The target was nucleoside 2-deoxyribosyltransferase from Micrococcales.

Target sequence: MRIYISGPLQGSSDLGVARDFYDELAELVTSMGHEAYVPHHSTDPVTAGGLSARTVFATDISALNSADAVIAHIGLPSTGVGAEIALSTASGRRVLGLKRQGEKGSRFAEGLITDAGGMVSEFANTTQLADAIAHWLGMPQTWFGHPSNVTPHTRAVA

Starting minibinder sequence: MIEQFKKLIAILDAVIEYRETGNPDPVRAVGAYLGMTPSQAEALFELDGSIEDLEELRDLYRALLADAEAEAAS

Computed backbone of the complex, before any changes:
Amino acid sequence: MRIYISGPLQGSSDLGVARDFYDELAELVTSMGHEAYVPHHSTDPVTAGGLSARTVFATDISALNSADAVIAHIGLPSTGVGAEIALSTASGRRVLGLKRQGEKGSRFAEGLITDAGGMVSEFANTTQLADAIAHWLGMPQTWFGHPSNVTPHTRAVA
Amino acid sequence: MIEQFKKLIAILDAVIEYRETGNPDPVRAVGAYLGMTPSQAEALFELDGSIEDLEELRDLYRALLADAEAEAAS
Repeated sequence: MRIYISGPLQGSSDLGVARDFYDELAELVTSMGHEAYVPHHSTDPVTAGGLSARTVFATDISALNSADAVIAHIGLPSTGVGAEIALSTASGRRVLGLKRQGEKGSRFAEGLITDAGGMVSEFANTTQLADAIAHWLGMPQTWFGHPSNVTPHTRAVA
Repeated sequence: MIEQFKKLIAILDAVIEYRETGNPDPVRAVGAYLGMTPSQAEALFELDGSIEDLEELRDLYRALLADAEAEAAS
């Protein structure tokens, strides 16, 4: 699957931490045999300033529109993430909402994702994060080291 | 893309009207337009952000829509 990673814009003091987290999510998704898209407006709005803000957002929304599923960081309330979740659930895309243990979270996001048949998971460490993603993708943790485990062999070429 | 920008703008318009006037009808109408269940549409009332945050995002999506419409007409 192609997975769009929705997350809030980070403050300047948190840019390195935010980039590391989104990179970690993308690496986990890729290690499980899927494609990940990290939107520019979520990680590098200042770096993307060499492009018009409108070009950056158009590229990110185009990637959202072509994605099969969404993983959303919902630990910090964000209008942009909220709008992306609303559009995604209305379009029938699968949504996984992730929040770190101790984060406030978003009542909007948690309620909408759960009501639309998605999943909300809290994590405290990388193992719990990987477990949440694998469970949501339909992969037990015991298959984590085998990216081809989710290859749709039942859809193989005849 | 034009359809996706229209949907995003419609969500923000409806929530902004609710925040400004207390009228819930636009939020429920946009939920129906999007094909959401009534329960899912009710979540939209609590969309994160101040009115100013919503307006700023709506202005961005309006500009993206205008760009997409201009490109399609050329």

All structures and binding outcomes described here were computed rather than measured.

## Step 1: M1I

M1I was predicted to be deleterious. At the binder's N-terminus, isoleucine touched target Ile61 and Ser62 just as methionine had, so the contacts did not explain the loss. The starting design remained the current lead.

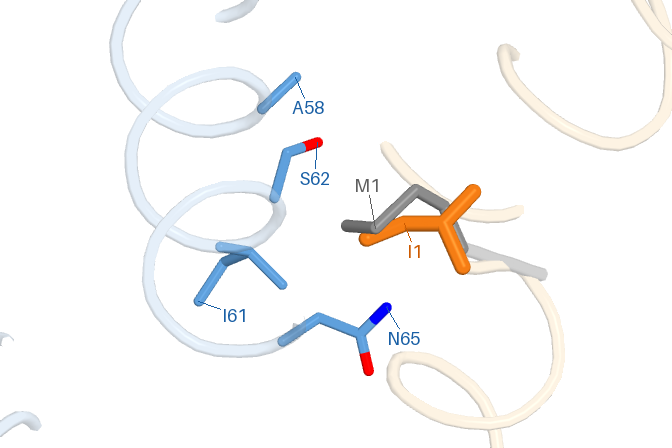
M1I, with the old side chain in gray, the new in orange, and target Ala58, Ile61, Ser62 and Asn65 in blue. Here and below, any dashes link polar atoms that lie close in one sampled model; the discussion ignores those that don't recur across predictions.

## Step 2: D48V

The loop swap D48V ranked far lower. Binder Asp48 had rested against target Pro77, with a backbone hydrogen bond to Thr79 and another hydrogen bond to Ser106. The valine variant could not be placed reliably on the target, suggesting that this small polar residue helped anchor the loop.

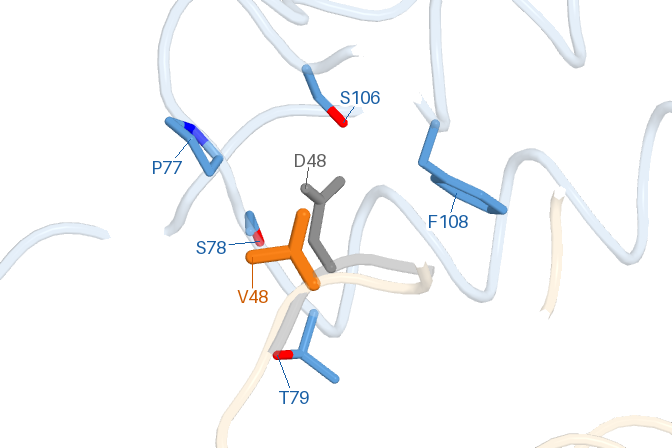
D48V beside target Pro77, Thr79 and Ser106.

## Step 3: K7V

K7V, in helix 1, was expected to reduce affinity. Both side chains met target Leu87, but binder Met36 lost contact with target Ala90. Valine, shorter and less suited to helices, may have shifted the fit.

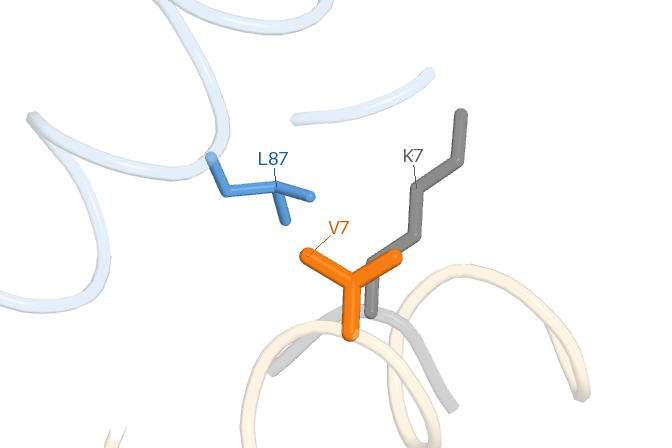
K7V beside target Leu87.

## Step 4: E46Y

E46Y, in helix 3, gave a predicted gain and became the current lead. Like glutamate, tyrosine lay against target Phe108, which binder Ala43 now reached as well. An aromatic ring probably suited this nonpolar surface better than a carboxylate did.

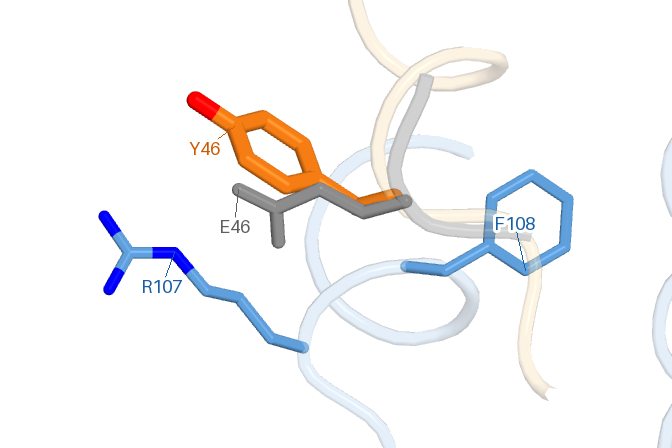
E46Y beside target Arg107 and Phe108.

## Step 5: L34W/L64I

L34W/L64I was predicted to be strongly deleterious. Binder Leu34, in helix 2, had touched target Ala90, while binder Leu64, in helix 4, had covered target Arg54, Phe57 and Ala58. No dependable arrangement of the complex emerged. Either tryptophan's bulk or isoleucine's branching near the backbone could have been responsible.

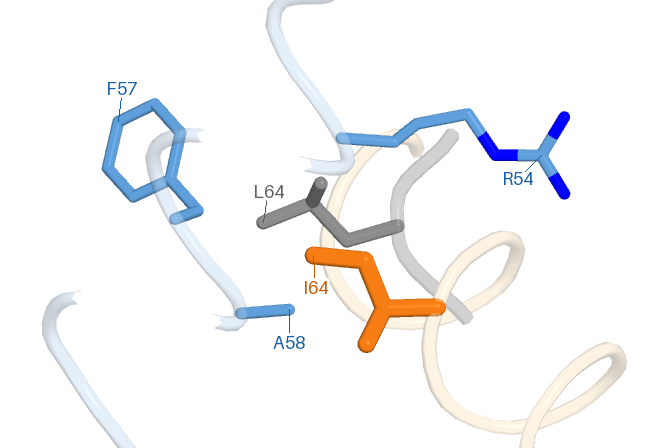
L64I beside target Arg54, Phe57 and Ala58.

## Step 6: L47Y/D67E

A large predicted loss followed L47Y/D67E. In the binder's loop, Tyr47 kept leucine's contacts with target Gly82 and Phe108 and added hydrogen bonds to the backbone of Thr79 and Ala83. In helix 4, Glu67 preserved the salt bridge to target Arg54. However, binder Asp48 lost its backbone hydrogen bond to target Thr79, so accommodating the hydroxyl may have displaced the loop.

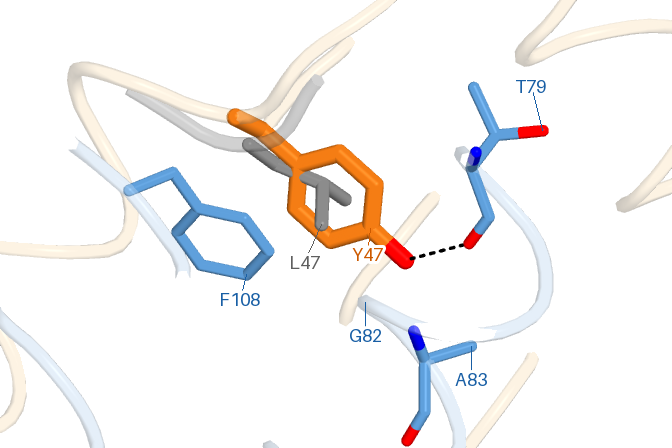
L47Y among target Thr79, Gly82, Ala83 and Phe108.

## Step 7: P38E/S39K/Q40M

P38E/S39K/Q40M, all in helix 3, ranked higher and was carried forward. Binder position 38 made no lasting target contact before or after. Lys39 leaned on target Asp115 where serine had formed a hydrogen bond. Met40 gave up a backbone hydrogen bond to target Asp115 but kept glutamine's packing against Leu112, Asp115 and Ala116 and extended it to Thr89. Better nonpolar coverage plausibly helped, although no swap was tested alone.

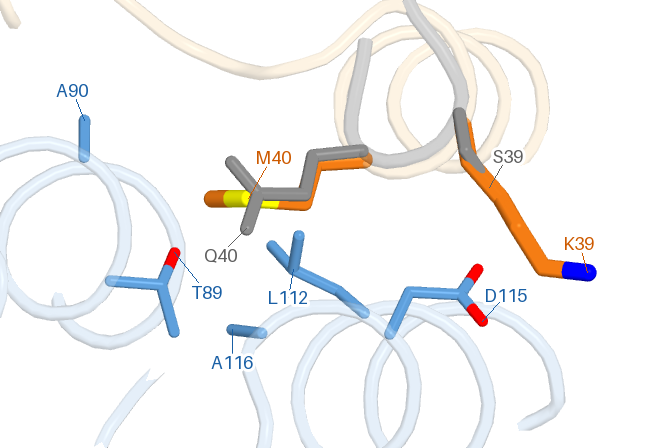
Q40M and S39K near target Thr89, Leu112, Asp115 and Ala116.

## Step 8: L64H

L64H ranked lower than the current lead. Leucine at this helix 4 position had spanned target Arg54, Phe57 and Ala58, whereas histidine held no consistent contact. The flat, more polar ring was presumably a poor substitute on this largely hydrophobic patch.

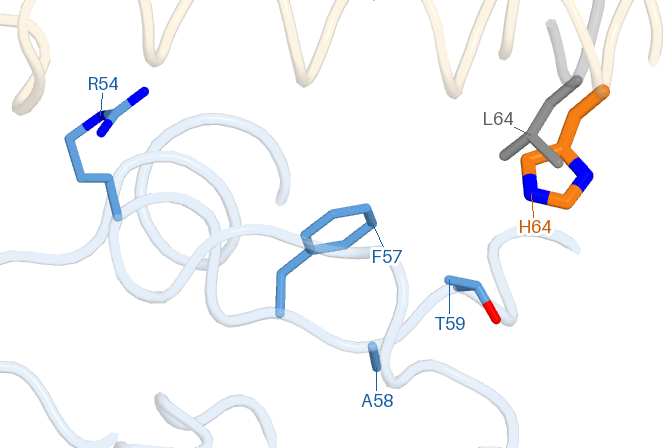
L64H near target Arg54, Phe57 and Ala58.

## Step 9: Q4Y/L57Y/A63W

Q4Y/L57Y/A63W was expected to reduce affinity sharply. In helix 1, Tyr4 traded glutamine's hydrogen bond with target Asn65 for one with Arg93 and added contacts with target Ile61 and Leu64. In helix 4, Tyr57 reached target Gly80 as well as Thr79, and Trp63 stayed against target Arg54. Meanwhile, binder Tyr61 and Leu64 lost target Ile61 and Ala58, respectively, suggesting that the added bulk disturbed existing packing.

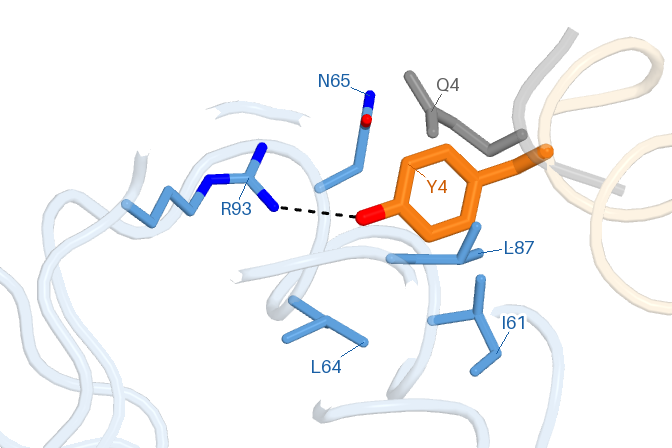
Q4Y among target Ile61, Leu64, Asn65, Leu87 and Arg93.

## Step 10: M40R/A43R

M40R/A43R, in helix 3, was predicted to be deleterious. Arg40 replaced methionine's packing against target Thr89 with a hydrogen bond to its backbone. Arg43 kept alanine's contacts, reached target Gly111 and, along with binder Lys39, formed a salt bridge to target Asp115. Binder Met36 lost target Leu112. The new polar bonds may not have repaid the cost of crowding positive charges over a nonpolar surface.

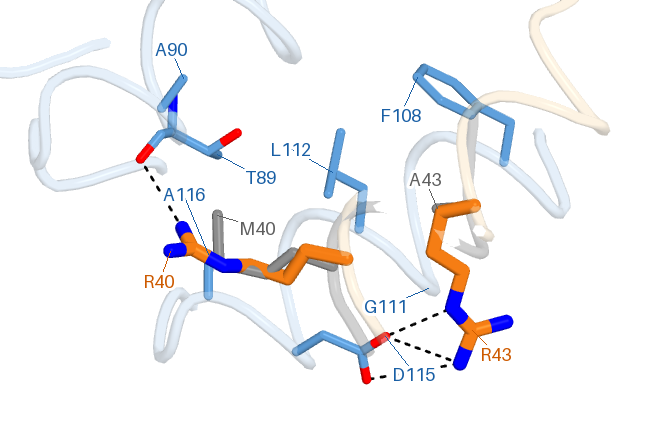
M40R/A43R near target Thr89, Phe108, Leu112 and Asp115.

## Step 11: F5L/Y61M

F5L/Y61M ranked far lower. Binder Phe5 and Tyr61 had converged on target Ile61 from helices 1 and 4, and without them the binder's placement became uncertain. One or both rings may have braced the helices against the target.

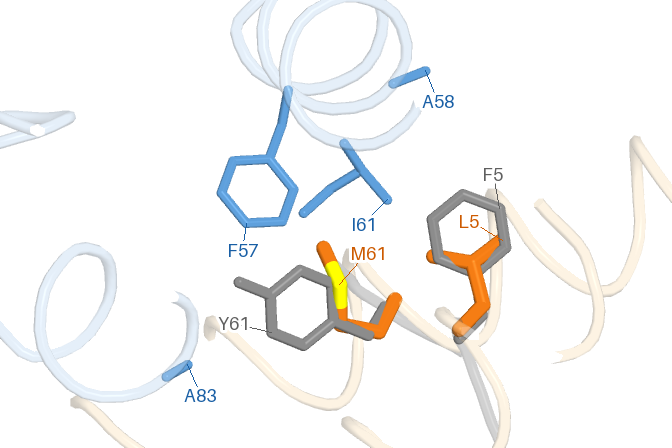
Y61M and F5L near target Phe57, Ala58, Ile61 and Ala83.

## Step 12: F5M/L44M/Y46V

F5M/L44M/Y46V produced a large predicted loss. Binder Met5 only grazed target Ile61, though Met44, in helix 3, engaged target Ala86 and Phe108 more fully than leucine had. In the current lead, Tyr46 by now lay against target Arg107 and hydrogen-bonded to it, whereas valine retained only target Phe108. Removing the aromatic side chains probably outweighed any added packing.

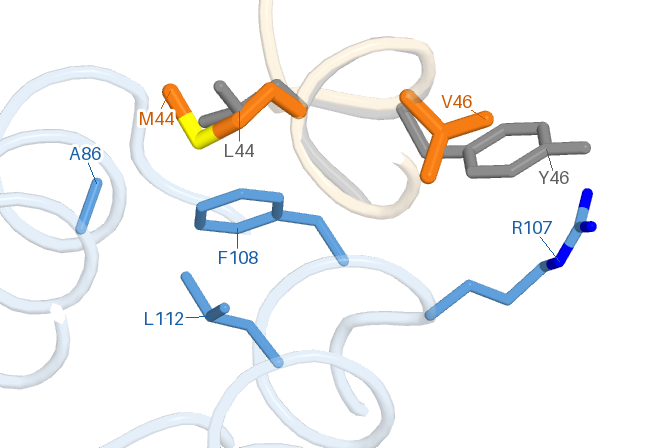
Y46V and L44M near target Ala86, Arg107 and Phe108.

## Step 13: D48Y

D48Y was predicted to be strongly deleterious. Tyrosine preserved the contact with target Pro77 and the backbone hydrogen bond to Thr79, and it reached Ser78, but the hydrogen bond to Ser106 disappeared. Together with D48V, this suggested that the site favored aspartate's compact, hydrogen-bond-accepting side chain.

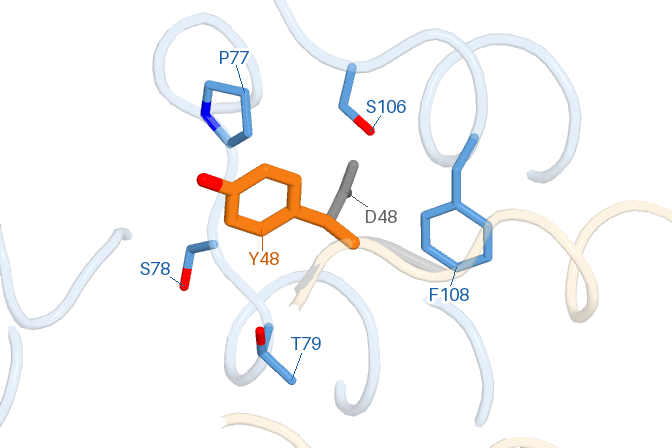
D48Y beside target Pro77, Ser78, Thr79 and Ser106.

## Step 14: A43N/L47F

A43N/L47F was expected to enhance affinity and became the current lead. Binder Asn43 kept alanine's contacts with target Phe108 and Leu112, added Gly111, and hydrogen-bonded to Asp115 and the Leu112 backbone. Binder Phe47 extended leucine's footprint on target Gly82 and Phe108 to Ala83, and binder Lys39 gained a salt bridge to target Asp115.

Unlike the Tyr47 variant, this design retained the backbone hydrogen bond between binder Asp48 and target Thr79. A ring without a hydroxyl may have fitted better, although the contributions of the two swaps could not be separated.

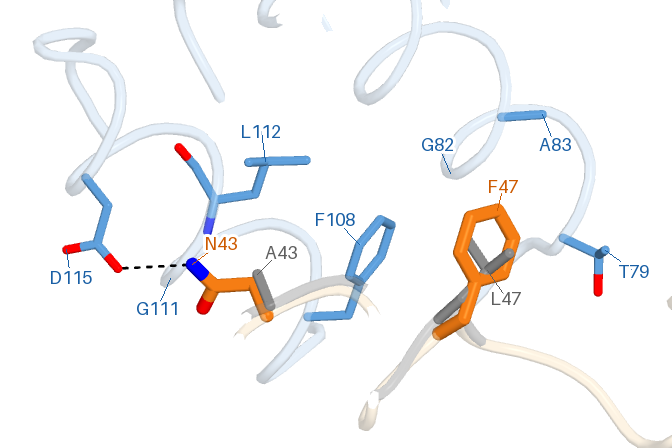
L47F and A43N among target Gly82, Ala83, Phe108, Leu112 and Asp115.

## Step 15: G35I

G35I ranked far lower. Binder Gly35 had made no persistent target contact, yet the variant lacked a reliable binding arrangement. The loop between helices 2 and 3 may have required a backbone conformation accessible to glycine but strained for isoleucine.

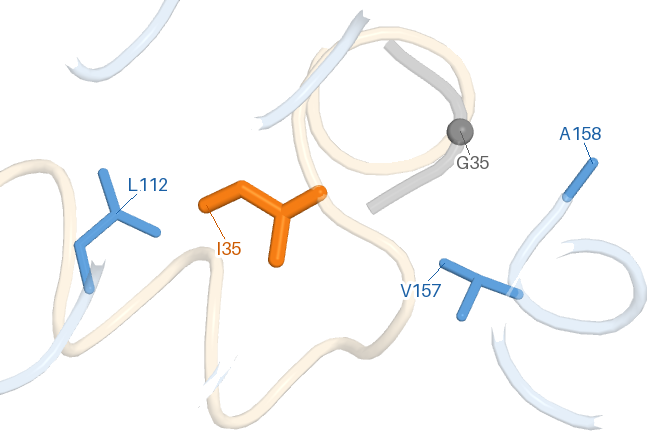
G35I, overlaid on the earlier design's pose, near target Leu112, Val157 and Ala158.

## Step 16: M36F/K39R/Y46E

M36F/K39R/Y46E was predicted to be neutral and was not retained. In the binder's loop, Phe36 kept target Ala90 and exchanged Ala86 for Thr89 and Leu112. Binder Arg39 maintained the salt bridge to target Asp115, while Glu46 lost target Arg107 but still touched Phe108. Since tyrosine had outranked glutamate in step 4, the other swaps may have offset the reversion.

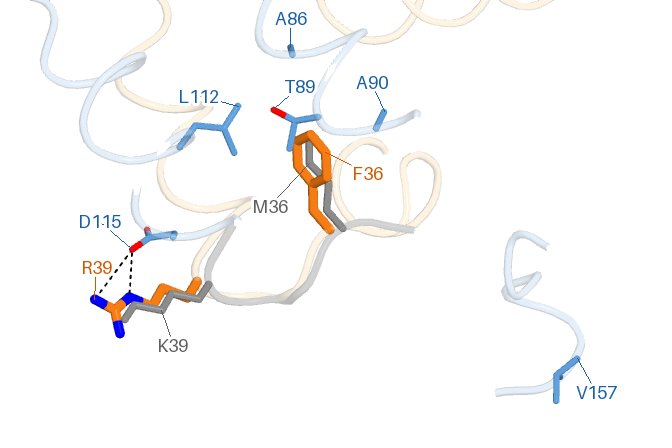
M36F and K39R near target Thr89, Ala90, Leu112 and Asp115.

## Step 17: N43Y/F47T/L60N

N43Y/F47T/L60N was expected to reduce affinity greatly. Binder Tyr43 still hydrogen-bonded to target Asp115 but lost Phe108 and the bond to the Leu112 backbone. Binder Thr47 gave up target Gly82 and Ala83 and merely brushed Phe108. In helix 4, Asn60 relinquished leucine's contacts with target Arg54 and Phe57. Thinner hydrophobic coverage at both patches was a likely cause.

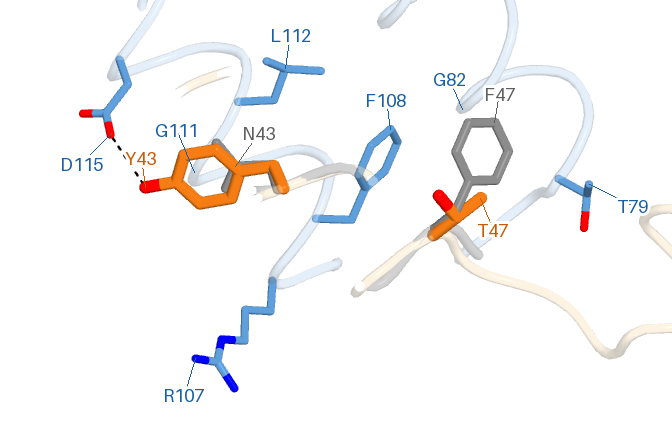
N43Y and F47T near target Gly82, Phe108, Leu112 and Asp115.

## Step 18: Y46Q/L64M

Y46Q/L64M ranked about level with the current lead, which was kept. Binder Gln46 held target Phe108 but not Arg107, and Met64 held target Phe57 and Ala58 but not Arg54. Binder Phe5 newly reached target Ala58. Preserving the nonpolar contacts may have been enough.

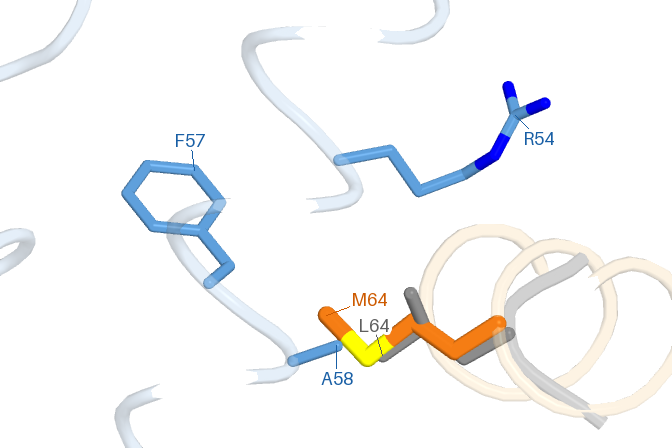
L64M beside target Arg54, Phe57 and Ala58.

## Step 19: F5V/L54T/D67I

F5V/L54T/D67I brought a predicted loss. Binder Val5 still met target Ile61, and Thr54, in helix 4, skimmed target Thr79 as leucine had. Binder Ile67 could not reproduce aspartate's salt bridge to target Arg54. The missing charge pair, the smaller side chain at position 5, or both may have contributed.

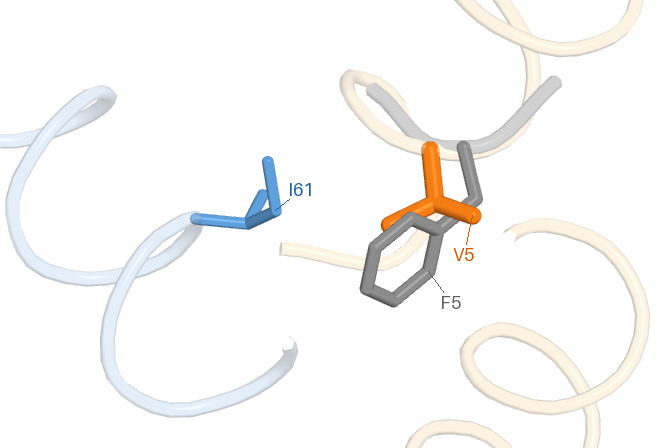
F5V beside target Ile61.

## The final design and the target's preferences

The best design was that of step 14, which carried P38E/S39K/Q40M/A43N/E46Y/L47F. It ranked far higher than the start, and its interface was predicted with confidence.

Final sequence: MIEQFKKLIAILDAVIEYRETGNPDPVRAVGAYLGMTEKMAENLFYFDGSIEDLEELRDLYRALLADAEAEAAS

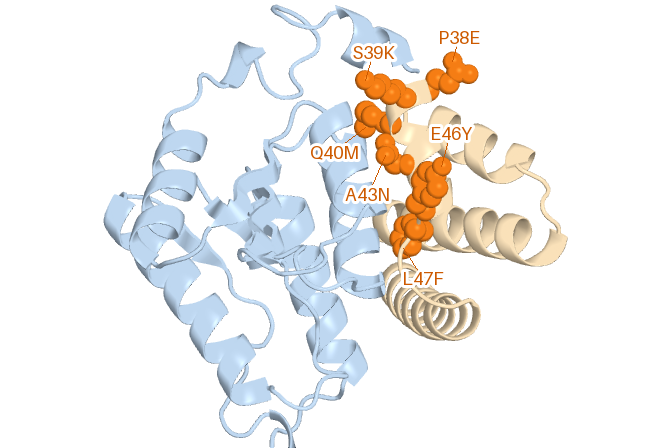
The final complex, with the target in pale blue, the binder in pale orange and side chains that differ from the start as orange spheres.

The predictions favored close nonpolar coverage around target Phe108 and Leu112, edged by polar bonds. On the binder, this meant methionine at 40, phenylalanine at 47, and asparagine at 43 with a basic residue at 39 to engage target Asp115, although these arrived in groups. Tyrosine was preferred to glutamate at 46, but glutamate and glutamine were tolerated alongside other swaps. Binder Asp48, bonded to target Thr79 and Ser106, and Gly35, in the loop before helix 3, were both best left intact.

Along the target helix spanning Arg54 to Asn65, the favored designs retained binder Gln4, Lys7, aromatic rings at 5 and 61, leucine at 60, leucine or methionine at 64, and aspartate at 67 opposite target Arg54. The predictions disfavored variants with polar replacements at binder positions 47, 60 or 64, paired arginines at 40 and 43, or several large rings added at once to helices 1 and 4. Extra hydrogen bonds and salt bridges did not by themselves secure a predicted gain, as several variants that added them lost existing contacts and ranked lower.